Antibody Fv variants against archaeal ribosomal protein eL20

Target, large ribosomal subunit protein eL20: MKAFKVTGTFQMGRMTQHFSKEVISKDKNGATETILSDLGSKHKVKRYQISIKEVVELKPEDITDTIVSHKLGEI

Starting Fv: VH: QVQLVQSGAEVKKPGASVKVSCKASGYTSDNVVYSWVRQAPGQGIEWMGWIYVLFGLTNYAQKVQGRVTMTTDRSTSTAYMDLRSLRSDDTAVYYCARREVPLGPSERGKESKAVWGQGTTVTVSS VL: DVVMTQSPLSLPVTLGQPASISCRSSQSLVDSDGDTVLNWFQQRPGQSPRRLIYKASNRSSGVPDRFSGSGSGTDFTLKISRVEAEDVGFYYCMQYLQPPNTFGGGTKVEIK

Modelled complex:
């Protein structure tokens, strides 16, 4: 399992929203699929309204405290 | 069900070190965070830090930065908190808590709840 | 650091009566996804903490429905609709928006 940073845009009404999210997955395709599902669920956007700009594997030191809207410090 | 068993009580002198263990049983996974908190006698709860096992990533409270090291042993499913250069104000009950990290929205119907150890009393006195 | 302020510090209640505990944060606890990242814990005498409420209003599994959480932004409330003898102990709010995680000072609930 690896960490990925997925960036891109989605349409929210007449406005374009930018996103940057970290996700855990086996590969880039899995990371993309997870983010598409998350955005669709959170913002009620269809997949055709989402544009993936970049999917980059993160080094451990570059991982933030948030993985797909989950805080690492939550207890 | 996962259970956490912490090591026994410790009495230390100022300047010494203590290493508290937190052993998980009944389940093994590397996509977990162990968090450590402490509670001085008659006081509230203070966060010390966490370790994310999968990547070996740590985050320490500023108050203990430089004196604490959090590690894990994956082969024994045990987390460790090593606190050095002990002071009398390090006297507390130390708790570990273990939580699985959700992978994404497909786990939305599943609660990610921490399991807590029973606590370890560390007394630092002359 | 995000400062968490609880009130009251001590809450004597009569069995079967409601109890209300307040928690205030020094900044909004709403994250970039719209989630309110505040949890409530119970610590019974001599025991480890136990999570009651996550993300301000969601009851953890195994927690009786007499416990409820509410609030948004910076003001949060934990309510016990009918206090039982087993509810004696300390209650803490905690923010996890950003490190360091910070707890409120605690509220001691006791039967009068």
């Amino acid at each position: 399992m690896k960490a990925f940073k997925v960036t891109g845009t989605f349409q929210m009404g007449r406005m374009t929203q930018h996103f940057s999210k970290e996700v855990i997955s086996k590969d880039k395709n899995g990371a993309t699929e997870t983010i598409l599902s998350d955005l669709g669920s959170k913002h009620k956007v269809k997949r055709y309204q989402i544009s993936i700009k970049e999917v980059v594997e993160l080094k451990p030191e570059d991982i933030t405290d948030t993985i797909v809207s989950h805080k690492l410090g939550e207890i | 069900q996962v259970q956490l068993v912490q090591s026994g009580a410790e009495v230390k002198k100022p300047g010494a070190s203590v290493k508290v263990s937190c052993k998980a049983s009944g389940y093994t996974s590397d996509n977990v965070v162990y968090s450590w908190v402490r509670q001085a006698p008659g006081q509230g709860i203070e966060w010390m830090g966490w370790i994310y096992v999968l990547f070996g990533l740590t985050n320490y409270a500023q108050k203990v930065q430089g004196r604490v090291t959090m590690t894990t042993d994956r082969s024994t499913s045990t987390a460790y908190m090593d606190l050095r250069s002990l002071r009398s104000d390090d006297t507390a009950v130390y708790y570990c808590a273990r939580r699985e990290v959700p992978l994404g929205p497909s786990e939305r119907g599943k609660e990610s709840k921490a399991v807590w150890g029973q606590g370890t009393t560390v007394t630092v006195s002359s | 650091d995000v400062v968490m302020t609880q009130s009251p510090l001590s809450l004597p209640v009569t069995l079967g009566q409601p109890a209300s505990i307040s928690c205030r944060s020094s900044q909004s606890l709403v994250d970039s996804d719209g989630d309110t990242v505040l949890n409530w814990f119970q610590q019974r005498p001599g025991q480890s903490p136990r999570r009651l409420i996550y993300k301000a209003s969601n009851r953890s599994s195994g927690v009786p429905d007499r416990f409820s959480g509410s609030g948004s932004g910076t003001d949060f409330t934990l309510k016990i609709s009918r206090v039982e003898a087993e509810d004696v102990g300390f209650y803490y709010c905690m923010q996890y928006l950003q490190p360091p995680n910070t707890f409120g000072g605690g509220t001691k609930v006791e039967i009068k």

The site centres on the target's C-terminal tail. Heavy chain (HC) V33, W50 and Y52 surround L72, light chain (LC) R51 pairs with E74, and I75 sits between the chains. HC loops also reach I24, I63 and the helix bearing T34 and D38. Residues without HC or LC are the target's, and numbering is sequential along each chain. Structures and binding changes alike come from computed predictions, not measurements.

The first variant is LC N39→V/LC L97→Q. LC N39 hydrogen-bonds to E74 and the I75 backbone, while LC L97 grazes K71. Predicted binding is essentially unchanged, so the start remains the working design. Valine loses both bonds, but new ones from LC R51 to I75 and from the LC Q97 backbone to K71 may compensate.

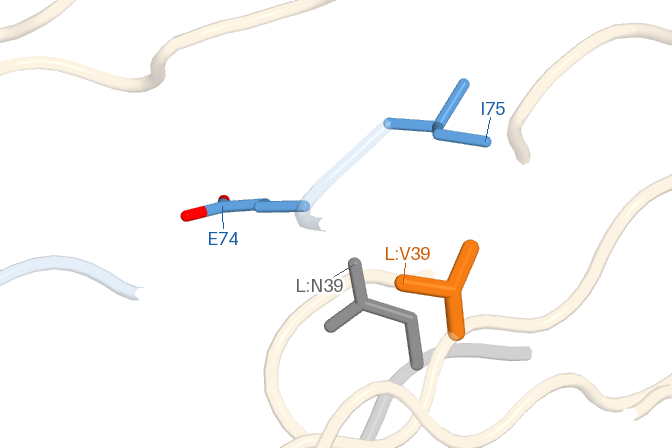
LC N39→V beside E74 and I75, with the old side chain gray, the new orange and target residues blue. Here and below, any dashes link polar atoms that lie close in one sampled model; the text counts only contacts that most of the models share.

Next, HC S35→I/HC R108→S/LC Y96→K/LC N101→H alters contacts with I75, S41, the K71–E74 pair and the G73 backbone, respectively. This variant is predicted to bind more weakly. Its pose is uncertain, though a lysine near K71 could be repelled.

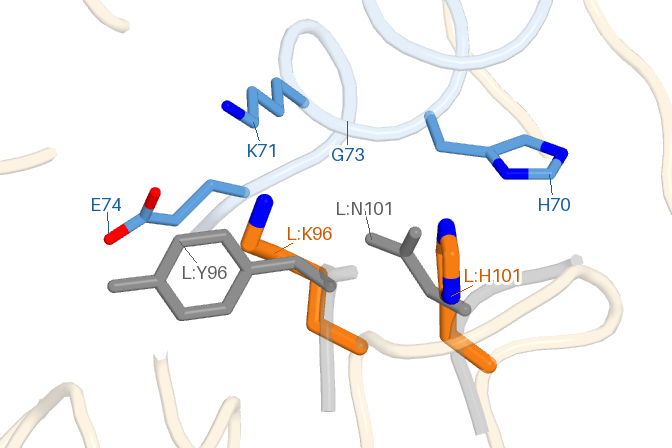
LC Y96→K/LC N101→H with K71, G73 and E74.

HC A97→M/LC Y96→M replaces an alanine bordering I75 and the tyrosine lying against K71 and E74. Much weaker binding is predicted, without a reliable pose. Crowding at I75 or loss of the ring could be responsible.

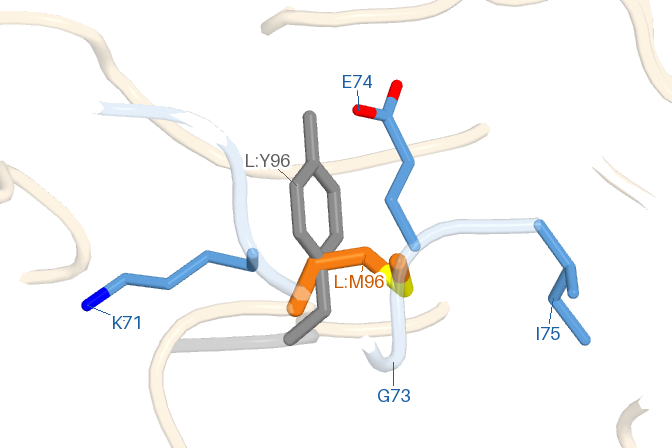
LC Y96→M overlaid on the earlier pose, near K71 and E74.

In CDR-H3, HC G104→Y/HC K110→R changes a glycine that skims T34 and a lysine with no lasting contact. The variant is predicted to bind more tightly and becomes the working design. Neither new residue holds a steady contact; elsewhere, LC P99 meets D65 and HC R108 releases S41. These contacts do not readily explain the gain.

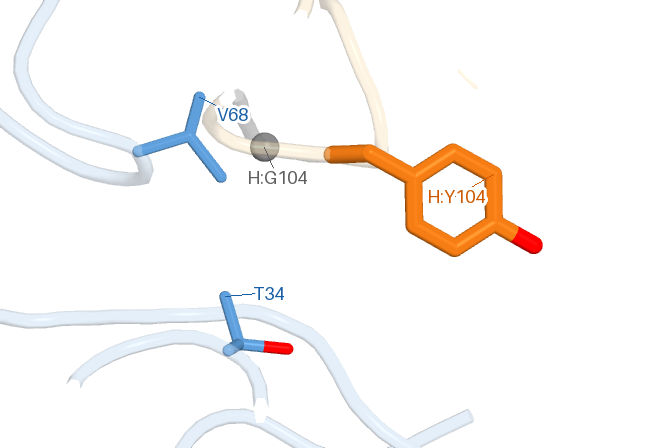
HC G104→Y with T34 and V68.

HC F55→Y/HC A97→L changes the CDR-H2 ring resting on K2, A3, I24 and I63, plus the alanine by I75. The pair is predicted to bind far more weakly. No dependable structure emerges, but a hydroxyl may suit that largely nonpolar patch poorly, and leucine may crowd I75.

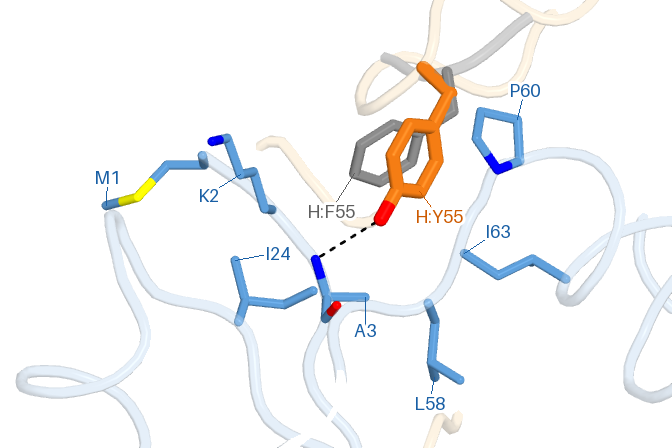
HC F55→Y among K2, A3, I24 and I63.

In HC L57→F/LC D33→Y/LC N39→K/LC Y96→R, the original leucine touches I63, the aspartate pairs with K21, the asparagine bonds to I75 and the tyrosine contacts K71 and E74. Predicted binding weakens sharply, and the pose is unresolved. Two added positive charges near K71 and LC R51 may be unfavorable.

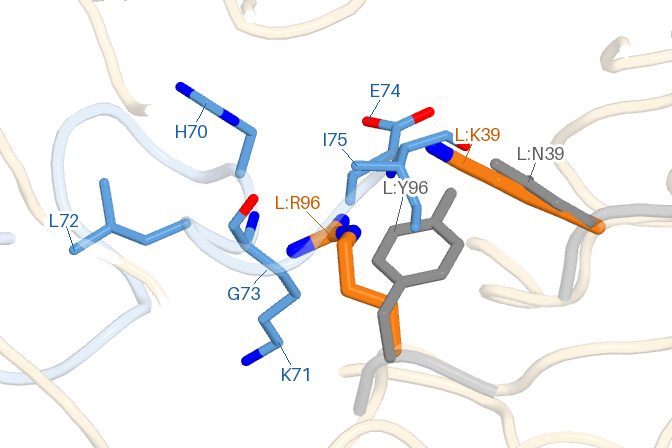
LC Y96→R/LC N39→K overlaid on the earlier pose, along H70 to I75.

HC V101→Y/LC D35→H replaces a CDR-H3 valine brushing L72 and a CDR-L1 aspartate without a steady partner. The variant is predicted to bind more weakly. The tyrosine reaches I24, L72 and the I67 backbone, but HC P102 leaves H70, suggesting that the extra bulk unseats its neighbor.

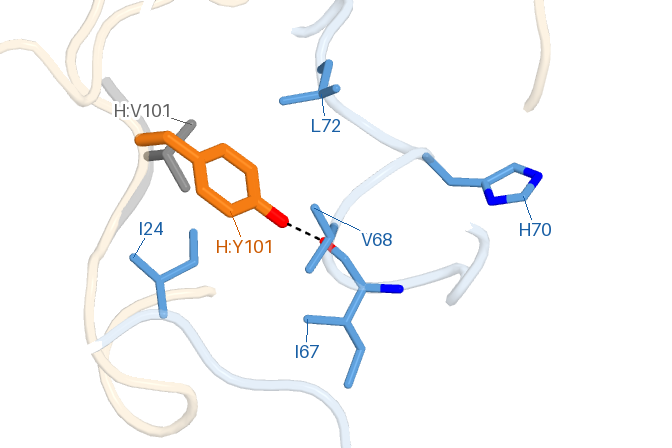
HC V101→Y with I24, I67, H70 and L72.

HC N31→Y/HC V101→L/LC L97→Q/LC Q98→K changes glancing contacts, with I24 and L72 on the HC side and D65 and K71 on the LC side. The prediction is much weaker binding. With no trustworthy pose, the cause stays open.

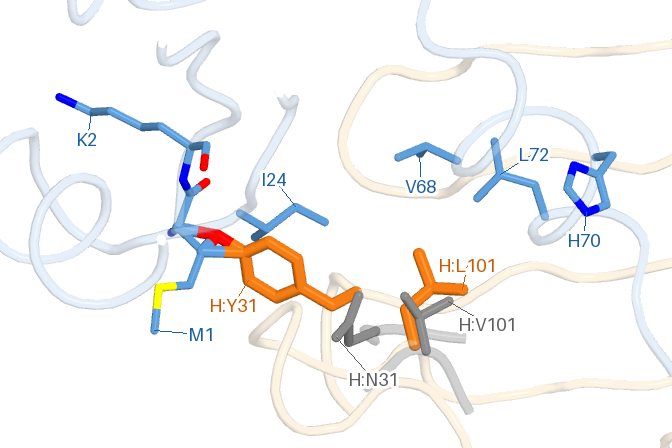
HC N31→Y/HC V101→L near M1, I24 and L72.

HC N31→H/HC P102→K replaces the asparagine at the edge of I24 and the proline against H70. This variant is expected to bind far more weakly. Its placement is uncertain, although losing proline could loosen CDR-H3.

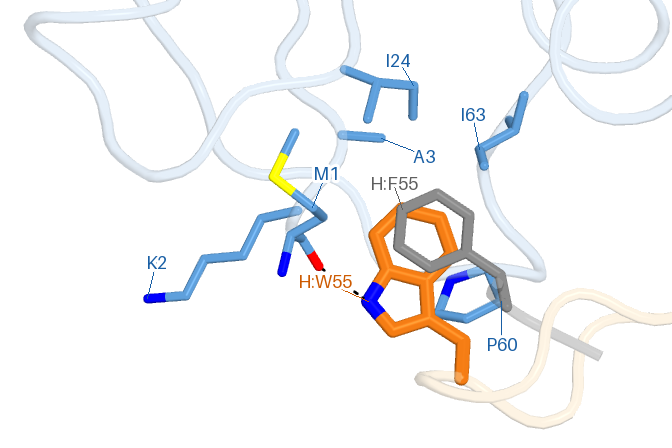
HC F55→W among A3, I24, P60 and I63.

Between those two variants in the order of testing falls HC F55→W/LC D33→W/LC L97→S/LC N101→L. The old residues contact the I24–I63 patch, K21 and S69, D65 and K71, and the G73 backbone, respectively. Predicted binding drops steeply, with no clear pose. Oversized rings or lost polar contacts are plausible causes.

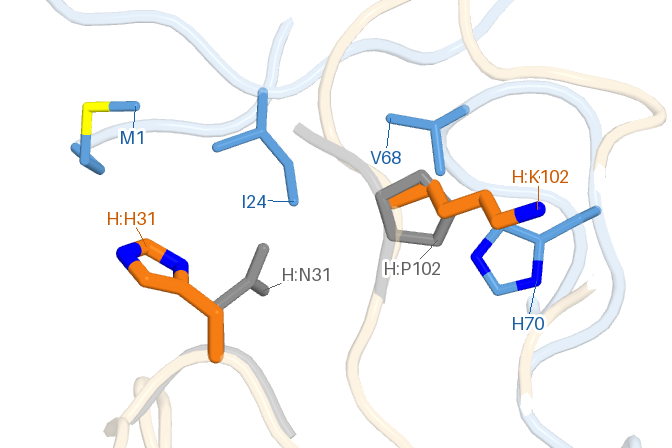
HC N31→H/HC P102→K overlaid on the earlier pose, near I24 and H70.

HC L57→F/HC A97→M/HC P105→E/HC R108→W changes residues beside I63, I75, the T34–D38 helix turn and K42, respectively. It is predicted to bind much more weakly and cannot be placed reliably. Glutamate near D38 may be repelled, and three larger nonpolar or aromatic groups may not fit.

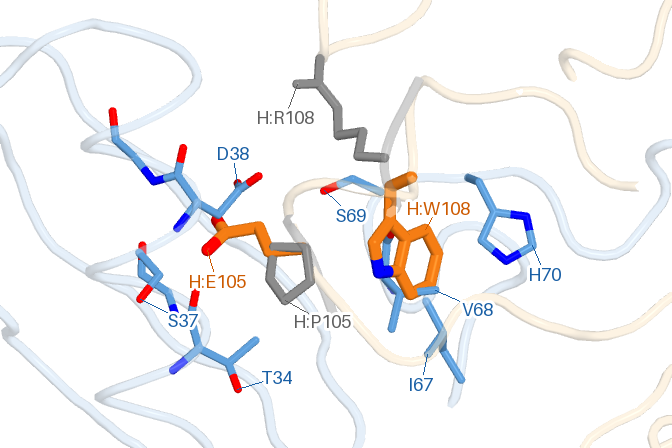
HC R108→W/HC P105→E overlaid on the earlier pose, near T34, D38 and V68.

HC V101→N/LC D31→Q alters the valine near L72 and an aspartate lying against K71. Weaker binding is predicted. The pose shifts: glutamine bonds to H70, asparagine finds no steady partner, and HC P102 moves from H70 to L72. The rearranged grip on the tail may be less favorable.

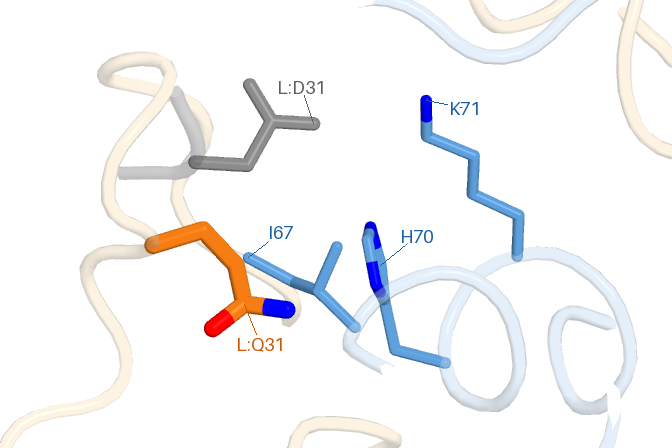
LC D31→Q with I67, H70 and K71.

Next is HC R99→K/HC E100→R/HC R108→P/LC V37→A. HC R99 bonds to the backbone of K71, L72 and E74, HC E100 has no steady partner, HC R108 sits against the like-charged K42, and LC V37 grazes K71. The variant is predicted to bind far more tightly and becomes the working design.

HC K99 keeps the backbone bonds and adds one to H70. HC R100 only brushes H70, HC P108 has no lasting contact, and LC A37 rests against K71. Elsewhere, HC L103 forms a backbone bond with I24, while LC D33 gives up its salt bridge to K21. Lysine's compact charged tip may fit the tail better, and removing HC R108 may relieve repulsion, but no single change can be credited.

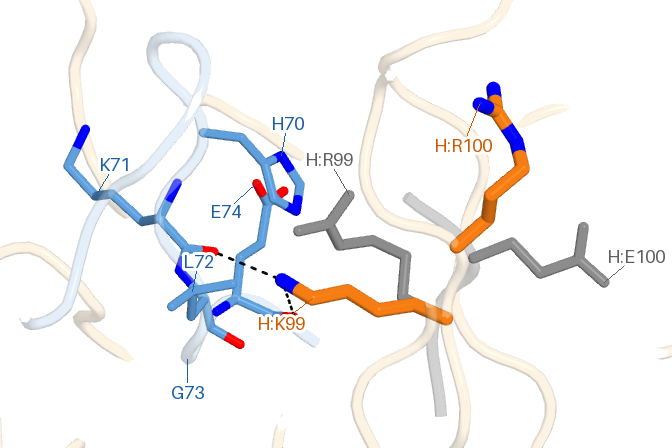
HC R99→K/HC E100→R along H70 to E74.

HC V101→A/LC Y96→V trims a valine loosely touching I24, I67, H70 and L72, and the tyrosine against K71 and E74. Binding is predicted to be much weaker. LC V96 retains only E74, and HC K99 loses H70 and its K71 bond. The larger side chains probably help position the tail.

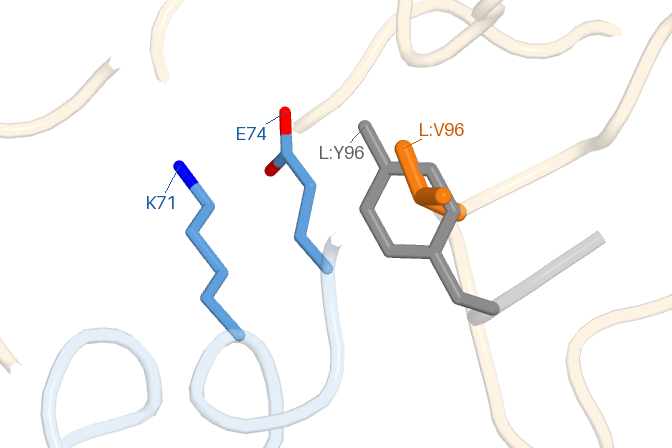
LC Y96→V with K71 and E74.

In HC Y104→H/HC P105→L/HC R110→F/LC D31→N, the first two original residues now lie against D38, the arginine bonds to the V68 and S69 backbone, and the aspartate pairs with K71. The result is predicted to bind far more weakly. In a shifted pose, histidine keeps T34 and D38, leucine moves to E22, I24 and I67, phenylalanine lacks a steady contact, and asparagine turns to H70. Losing the charged anchors and the proline's rigidity may outweigh the new contacts.

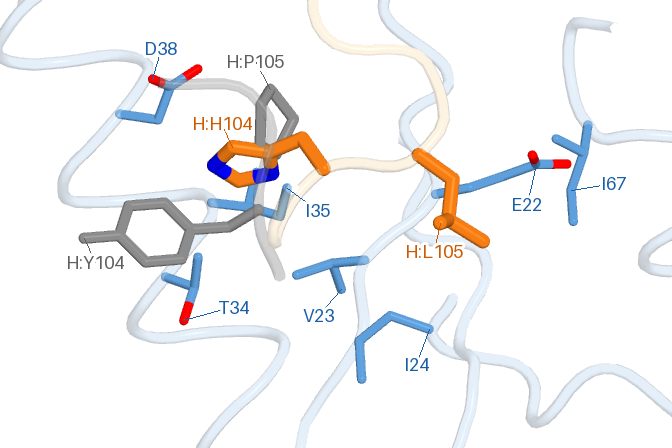
HC P105→L/HC Y104→H near E22, I24, T34 and D38, with the old binder overlaid on the new pose.

HC V33→I/HC L54→E/HC Y104→E/LC D33→L changes residues touching L72, M1, the T34–D38 turn and, lightly, S69. Predicted affinity falls greatly, leaving no convincing pose. The glutamates may be mismatched with nonpolar M1 and acidic D38.

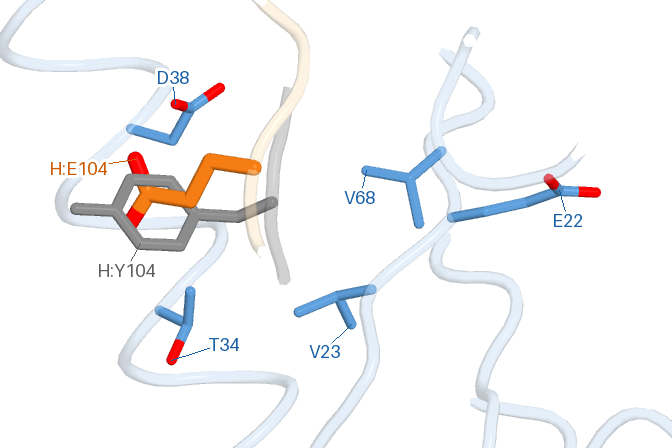
HC Y104→E overlaid on the earlier pose, near T34 and D38.

HC Y52→K/HC S106→Y replaces a ring against L72 and a serine that bonds to D38 through both side chain and backbone. The variant is predicted to bind much more weakly. Lysine still touches L72, and tyrosine gains K21 and K42, but the side-chain bond to D38 disappears and HC K99 loses H70. Those losses, or a charge beside L72, may explain the decline.

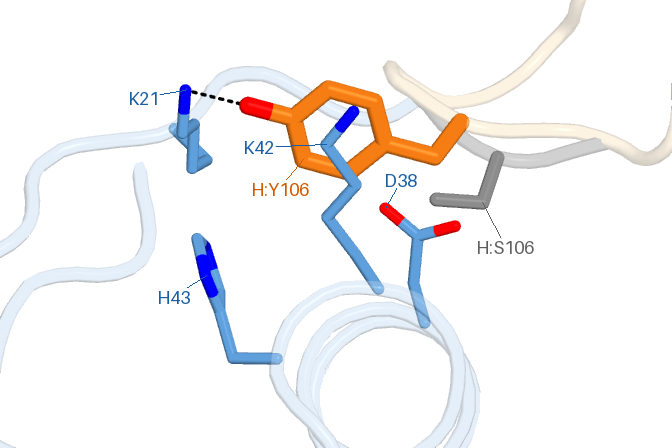
HC S106→Y with K21, D38 and K42.

The best design overall carries HC R99→K/HC E100→R/HC G104→Y/HC R108→P/HC K110→R/LC V37→A. It has a confidently modelled interface and is predicted to bind far more tightly than the start.

Final Fv: VH: QVQLVQSGAEVKKPGASVKVSCKASGYTSDNVVYSWVRQAPGQGIEWMGWIYVLFGLTNYAQKVQGRVTMTTDRSTSTAYMDLRSLRSDDTAVYYCARKRVPLYPSEPGRESKAVWGQGTTVTVSS VL: DVVMTQSPLSLPVTLGQPASISCRSSQSLVDSDGDTALNWFQQRPGQSPRRLIYKASNRSSGVPDRFSGSGSGTDFTLKISRVEAEDVGFYYCMQYLQPPNTFGGGTKVEIK

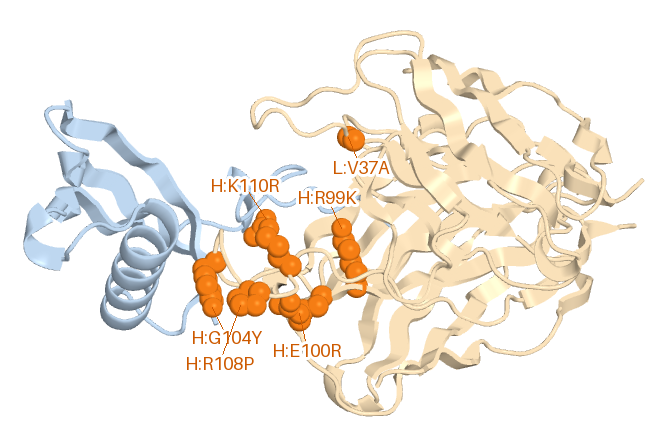
The final complex, with the target pale blue, the binder pale orange and changed side chains as orange spheres.

The predictions favor a binder that encloses the tail. L72 takes nonpolar and aromatic cover from HC V33, HC W50 and HC Y52, as I75 does from HC A114, HC W116, LC F41 and LC M94. Polar groups complete the grip: HC K99 and HC R110 at the tail backbone, LC D31 at K71, and LC R51 at E74, with the LC Y96 ring alongside. Beyond the tail, the favored design keeps hydrophobic HC F55 and HC L57 on P60 and I63, and meets D38 with uncharged HC Y104, HC P105 and HC S106.

Because every variant combines changes, the cautions are inferences. The predictions argue against replacing LC Y96, enlarging HC A97 or HC F55, placing acids near D38, and disturbing the hold of HC K99 and HC P102 on H70.